Biochemist: The target is a DUF3426 domain-containing protein from Nitrosopumilus sp., possibly just one domain of it. Its sequence is MISASILPAAYAVESLDRLQVTSPRLADFRGNTVSENVIVNQLVVITANITNNQDISQDFVYIVQIKDSQNIIQYLNFFKAEVTPTKTFSPGVSWTPNISGKFVVEIYVWESFENPEPLSEFLTLNMTAS

The starting design, a 75-residue minibinder, is QKSEEEIAEELAEDALLLLYALRKKYGEKQDDEEMKEAAKGIFGSKEDYEFFLKFFDKNPEEYKKKAEEIVKKNQ

Computed backbone of the complex, before any changes:
């Protein structure tokens, strides 16, 4: 019996191999990269570069969660988009911190909310607002 | 073309799904008031945020049921 269970074309691209997420960073409203030391009441953009490694389009959700030093979620936002084959797209969400302190920024890239398959490894950034 | 009400409903549903997925996938434990405040930035207006809060506050089981129905519909 020939095993049809091992077909080369049957192996889909694993979800973590579909996109490459690089250059997670904080930016100002003009898109200029800024340091992790930010100013209370001044808007910060949380952005990264998403490159589609596939020859088909990929829908994704760019999710940002920011936790304070007590591990309390202070900010949650998302951006839904589609990245076409081989292109790079830089989604961003903005936060204006209203308290000083140290925060951890967590970035998730999922296929969708309905099927939250991770399309990248979990990314973090540090932020200190003063 | 979508109405303002349809856009607001879709955004509220997306927010509900995000919260549902985070709790299911990562076991996030945070009281509901903290989660509402954290999610405030998702909404571009006070009206849209207050619309979302009505779903969230109305009945915890109804909010979970809504999220589960959306997940089923899209599988």
């Amino acid at each position: 019996m020939i095993s049809a269970s091992i077909l080369p074309a049957a192996y889909a691209v694993e979800s973590l191999d579909r996109l490459q997420v690089t250059s997670p960073r904080l930016a100002d409203f003009r898109g200029n990269t800024v340091s992790e030391n930010v100013i209370v009441n001044q808007l910060v953009v949380i952005t990264a570069n998403i490159t589609n490694n596939q020859d088909i389009s990929q829908d994704f959700v760019y999710i940002v969660q920011i936790k304070d030093s007590q591990n309390i979620i202070q900010y949650l936002n998302f951006f839904k988009a589609e990245v076409t084959p081989t292109k790079t797209f830089s989604p961003g969400v903005s936060w204006t911190p209203n308290i000083s302190g140290k925060f951890v920024v967590e970035i998730y890239v999922w296929e969708s909310f309905e099927n939250p398959e991770p399309l990248s490894e979990f990314l973090t950034l540090n932020m200190t607002a003063s | 073309q979508k109405s303002e009400e349809e856009i607001a409903e879709e955004l509220a549903e997306d927010a509900l799904l995000l919260l549902y997925a985070l709790r299911k996938k990562y076991g996030e434990k945070q009281d509901d008031e903290e989660m509402k405040e954290a999610a405030k930035g998702i909404f571009g207006s006070k009206e849209d945020y207050e619309f979302f809060l009505k779903f969230f506050d109305k009945n915890p089981e109804e909010y979970k049921k809504k999220a589960e129905e959306i997940v089923k519909k899209n599988q």

Where does it sit?

Structural biologist: On a face of strands and neighbouring loops. The target offers hydrophobic residues such as Leu76, Phe78, Trp110 and Phe113, and charged ones such as Lys67 and Lys80. However plausible they look, these structures and binding effects are computed rather than measured.

Biochemist: What happens to affinity when L11I is introduced into the binder?

Structural biologist: Predicted affinity falls. Leu11, in the first helix, only grazes target Phe78, and isoleucine makes no lasting contact. Its branching near the backbone may suit the helix less well. The starting design remains the parent sequence.

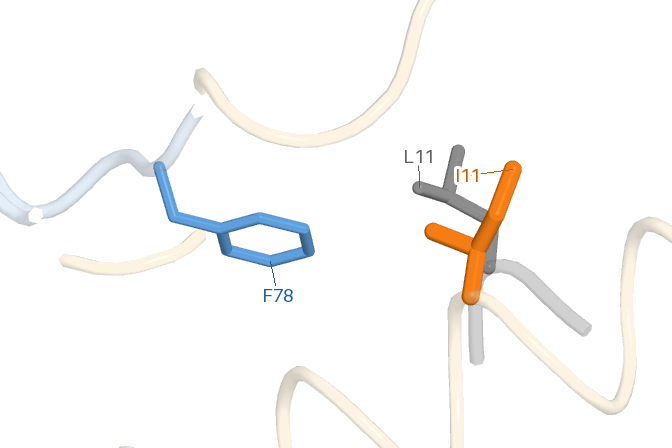
L11I beside target Phe78, with the old side chain gray, the new one orange and target residues blue. Throughout, dashed lines are the polar contacts of just the one model drawn; some don't hold up in repeat predictions, and the text doesn't count them.

Biochemist: Is A38L harmful or helpful?

Structural biologist: Very harmful, the predictions suggest. Ala38, in the second helix, rests against target Ile73 and Tyr75, and its backbone hydrogen-bonds to that of target Leu76. With leucine, no reliable binding arrangement emerges. So close an approach probably leaves little room for a larger side chain.

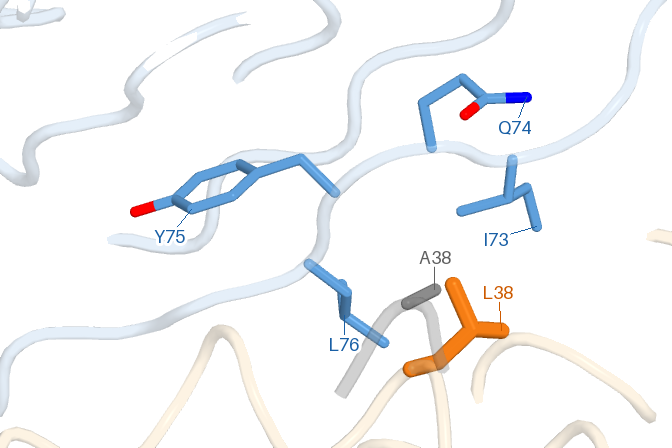
A38L with target Ile73, Gln74, Tyr75 and Leu76.

Biochemist: What happens to binding if we go with A21P?

Structural biologist: It is predicted to get much weaker. Ala21, in the first helix, touches target Trp110. Proline loses that contact, the binder shifts, and its Ala38 leaves target Tyr75. Lacking a backbone NH, proline probably distorts the helix.

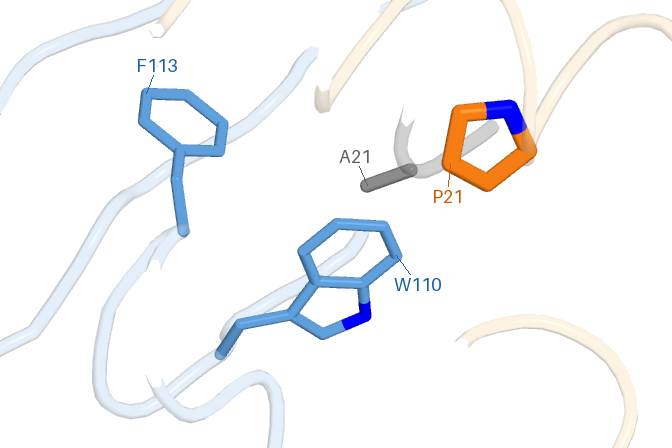
A21P with target Trp110 and Phe113.

Biochemist: True or false: the Q30D candidate binds less tightly than the parent sequence.

Structural biologist: True, far less tightly in the prediction. Gln30, in the loop after the first helix, lies against target Ile73, whereas the aspartate candidate cannot be placed with confidence. A shorter, charged side chain may be a poor neighbour for that hydrophobic residue.

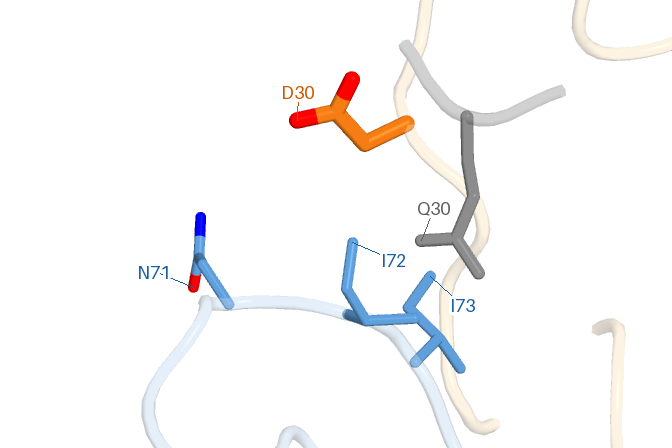
Q30D overlaid on the parent's pose, with target Asn71, Ile72 and Ile73.

Biochemist: How does affinity respond to L17Y, L18H and E28Q together?

Structural biologist: Computed affinity drops sharply, with no dependable pose. In the first helix, Leu17 had touched target Phe113 and Glu114, while Leu18 nestled among target Ile63, Leu76, Trp110 and Phe113. The binder's loop residue Glu28 had a salt bridge to target Lys67. Polar histidine in an oily patch and a lost charge are both suspects, but the three mutations can't be separated.

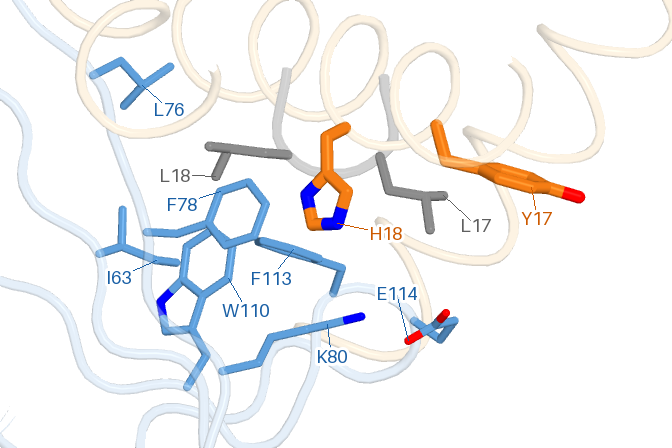
L17Y and L18H overlaid on the parent's pose, with target residues including Ile63, Leu76, Trp110 and Phe113.

Biochemist: Is E28S alone harmful or helpful?

Structural biologist: Strongly harmful, by prediction. Serine gives up the salt bridge to target Lys67 and finds no steady partner, and binder Ala38 slips off target Tyr75. The loop seems to need glutamate's reach and negative charge.

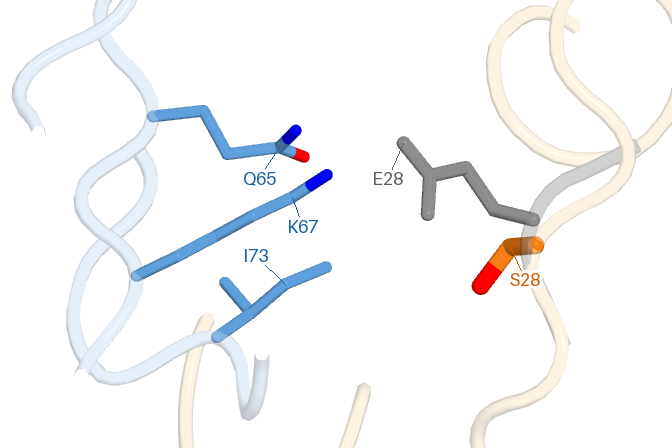
E28S with target Gln65, Lys67 and Ile73.

Biochemist: And if we go with D14L?

Structural biologist: Modelled binding gets much weaker. Asp14, in the first helix, contacts target Phe78 and Phe113 and forms a salt bridge with target Lys80. Leucine might seem suited to those rings, but it cannot pair with lysine, and the binder's placement becomes uncertain.

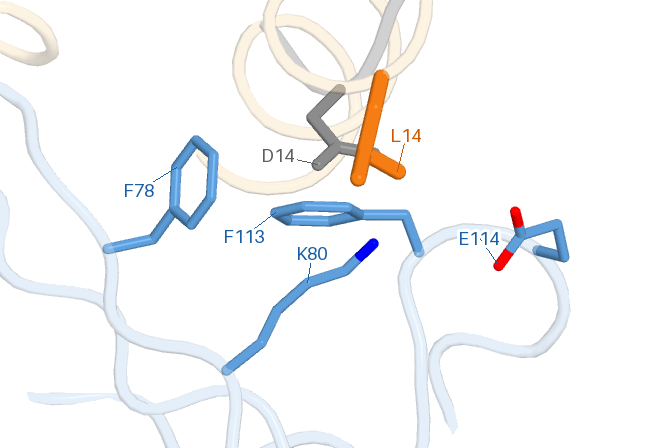
D14L overlaid on the parent's pose, with target Phe78, Lys80, Phe113 and Glu114.

Biochemist: True or false: the candidate with A38K, I42V and N74H binds less tightly than the parent sequence.

Structural biologist: True, by a wide predicted margin, and no convincing complex forms. In the second helix, Ala38 had sat snugly on the target and Ile42 had covered target Leu76, Asn77 and Phe78. Asn74, near the binder's end, had touched target Glu114. Lysine may crowd position 38, as leucine seemed to, though any of the three could contribute.

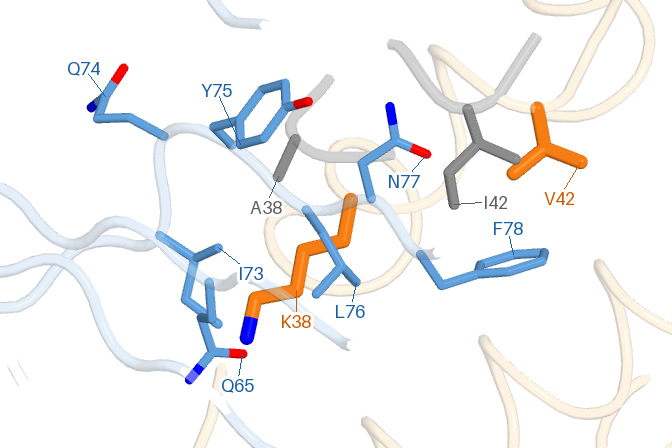
A38K and I42V overlaid on the parent's pose, with target residues including Ile73, Tyr75, Leu76 and Phe78.

Biochemist: What does L17W do to affinity?

Structural biologist: Affinity is expected to fall. Tryptophan keeps neither of leucine's contacts with target Phe113 and Glu114. Binder Leu22 picks up target Tyr108, but binder Ala38 loses target Tyr75. The large ring presumably fits this edge poorly.

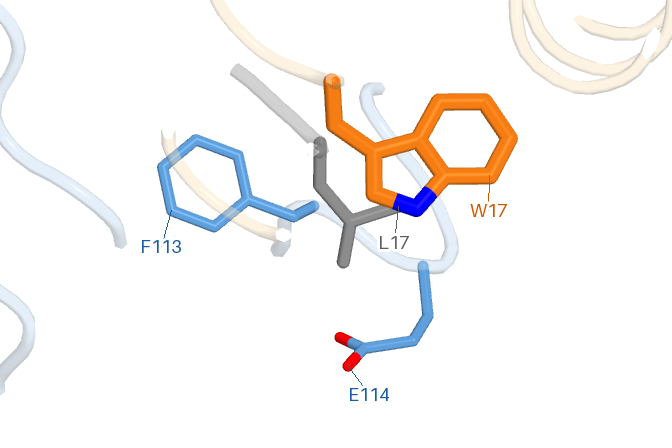
L17W with target Phe113 and Glu114.

Biochemist: Is E34F harmful or helpful?

Structural biologist: Harmful, apparently, going by the prediction. At this second-helix position, glutamate and phenylalanine both lean on target Ile72, and binder Leu22 even gains target Tyr108. The contacts don't explain the decline.

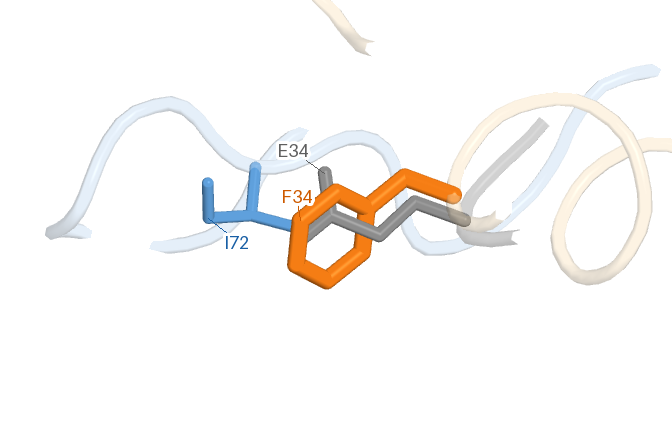
E34F with target Ile72.

Biochemist: What happens to binding with D14S, L17F and I70V?

Structural biologist: It weakens greatly in the prediction, leaving no trustworthy pose. Serine removes the charge facing target Lys80, phenylalanine adds bulk beside target Phe113, and valine shortens a third-helix residue that only brushed target Glu114. The first two echo earlier losses, but none is isolated here.

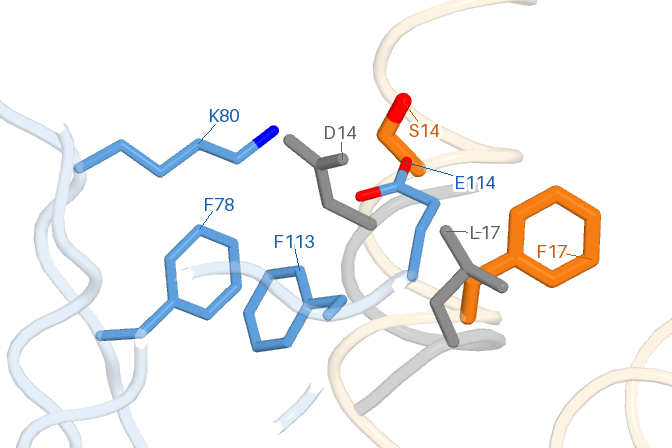
D14S and L17F overlaid on the parent's pose, with target Phe78, Lys80, Phe113 and Glu114.

Biochemist: True or false: combining D14M, E28R and G41Y gives looser binding than the parent sequence.

Structural biologist: True, much looser as modelled, with the docking unresolved. Both acidic partners of the target's lysines disappear, and arginine brings a like charge toward target Lys67. Tyrosine adds bulk in the second helix, where Gly41's backbone hydrogen-bonded to target Asn77. Any of these might be responsible.

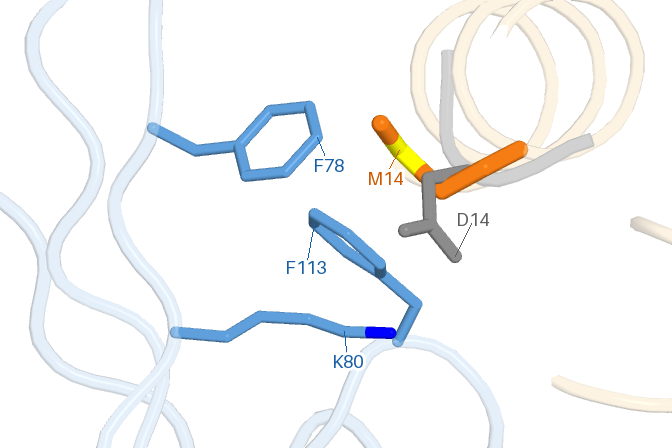
D14M overlaid on the parent's pose, with target Phe78, Lys80 and Phe113.

Biochemist: What happens to affinity when A21I is introduced?

Structural biologist: Predicted affinity rises. Isoleucine keeps alanine's contact with target Trp110 and also reaches target Phe113, probably filling spare room by the rings while preserving the helix, unlike proline. Binder Met35 and Ala38 lose their packing against target Ile73 and Tyr75, respectively, yet this candidate becomes the parent sequence.

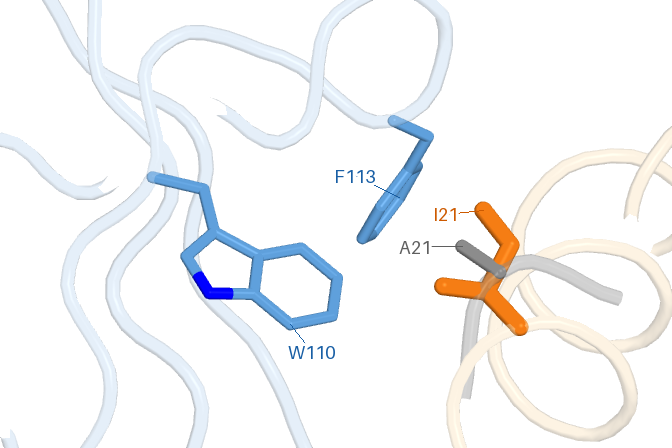
A21I with target Trp110 and Phe113.

Biochemist: On that background, is D14M harmful or helpful?

Structural biologist: It is predicted to be very harmful. Methionine touches target Phe78, Lys80 and Phe113, and removes a like charge near target Glu114. But the salt bridge is gone, and binder Leu17 loses target Phe113. Packing appears to be no substitute for the charge pair, so Asp14 stays.

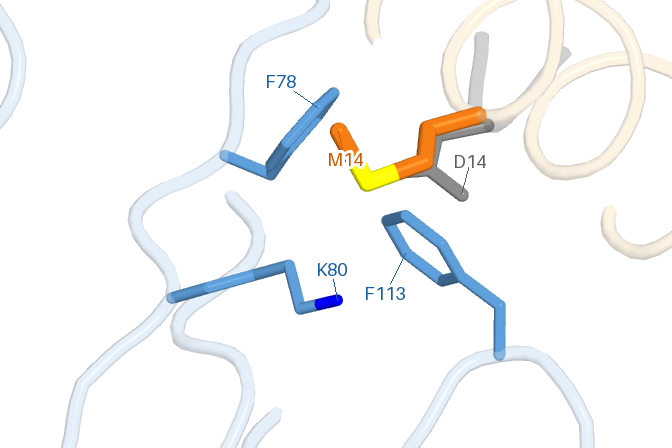
D14M with target Phe78, Lys80 and Phe113.

Biochemist: What happens to binding if we go with D32I?

Structural biologist: It improves in the prediction. Neither residue at this second-helix position holds a contact with the target, so the effect is presumably indirect, perhaps through how the helix sits. Binder Ala38 gains target Gln74 and Tyr75, and binder Asn74 hydrogen-bonds to target Glu117, although binder Leu17 loses target Phe113. The parent sequence now carries A21I and D32I.

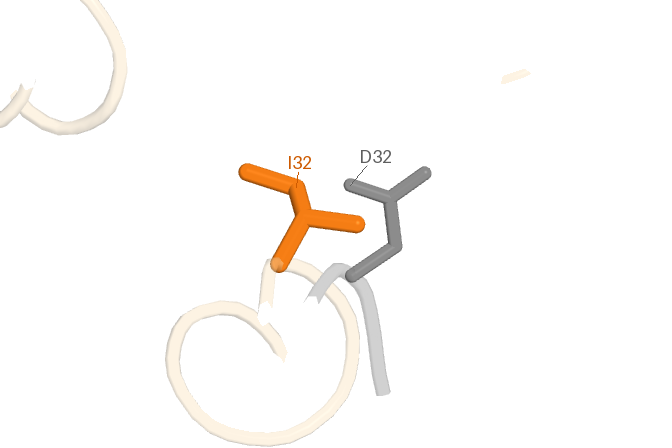
D32I, with no target residue close enough to be drawn.

Biochemist: True or false: adding M35F, A39V and D48N makes binding less tight.

Structural biologist: False; it is predicted to bind more tightly, and all three are kept. In the second helix, Met35 only skimmed target Ile73 and Ala39 only skimmed target Leu76; phenylalanine and valine both settle against Leu76. Position 48, in the third helix, makes no steady target contact either way.

Elsewhere, binder Leu17 regains target Phe113, binder Leu22 meets target Tyr108, and binder Lys25 hydrogen-bonds to the backbone of target Pro116. Binder Gln30 loses target Ile72 and a hydrogen bond to target Ile73's backbone, and binder Gly41 loses its bond to target Asn77. Better burial of target Leu76 may explain the gain, but no single mutation can be credited.

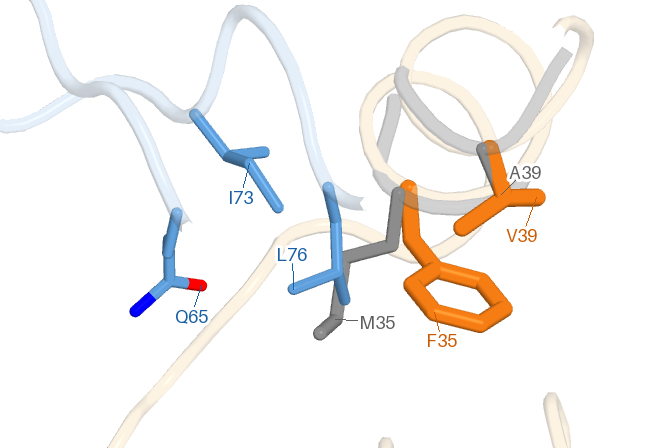
M35F and A39V with target Gln65, Ile73 and Leu76.

Biochemist: Which design is best overall?

Structural biologist: The one carrying A21I, D32I, M35F, A39V and D48N, with a confidently modelled interface and far better predicted binding than the start: QKSEEEIAEELAEDALLLLYILRKKYGEKQDIEEFKEAVKGIFGSKENYEFFLKFFDKNPEEYKKKAEEIVKKNQ

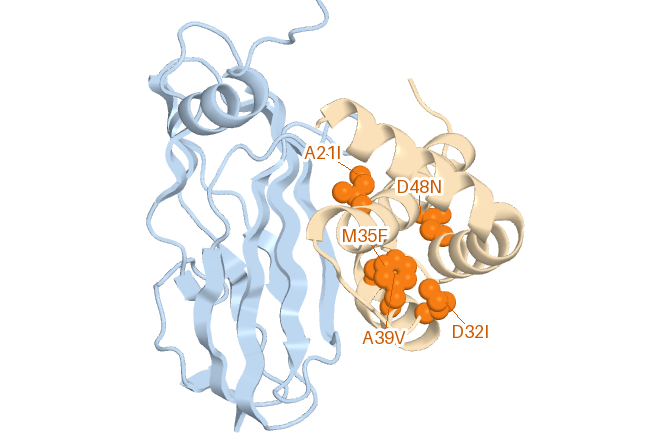
The final complex, with the target pale blue, the binder pale orange and side chains that differ from the start as orange spheres.

Biochemist: So what does this target want from a binder?

Structural biologist: The predictions favor a hydrophobic centre flanked by acidic side chains. Binder Leu17, Leu18, Ile21, Leu22 and Tyr26 cover the patch around target Trp110 and Phe113, while binder Phe35, Val39 and Ile42 cover the strand from target Leu76 to Phe78. Binder Asp14 and Glu28 pair with target Lys80 and Lys67. The predictions also favor small alanine at binder position 38, glutamine at 30 and, away from the target, isoleucine at 32.

They disfavor removing either salt bridge, proline at binder position 21, bulk at 38 and large rings at 17, along with isoleucine at 11 and phenylalanine at 34. Added hydrophobic bulk seems to pay only where there is room and no charge pair is sacrificed.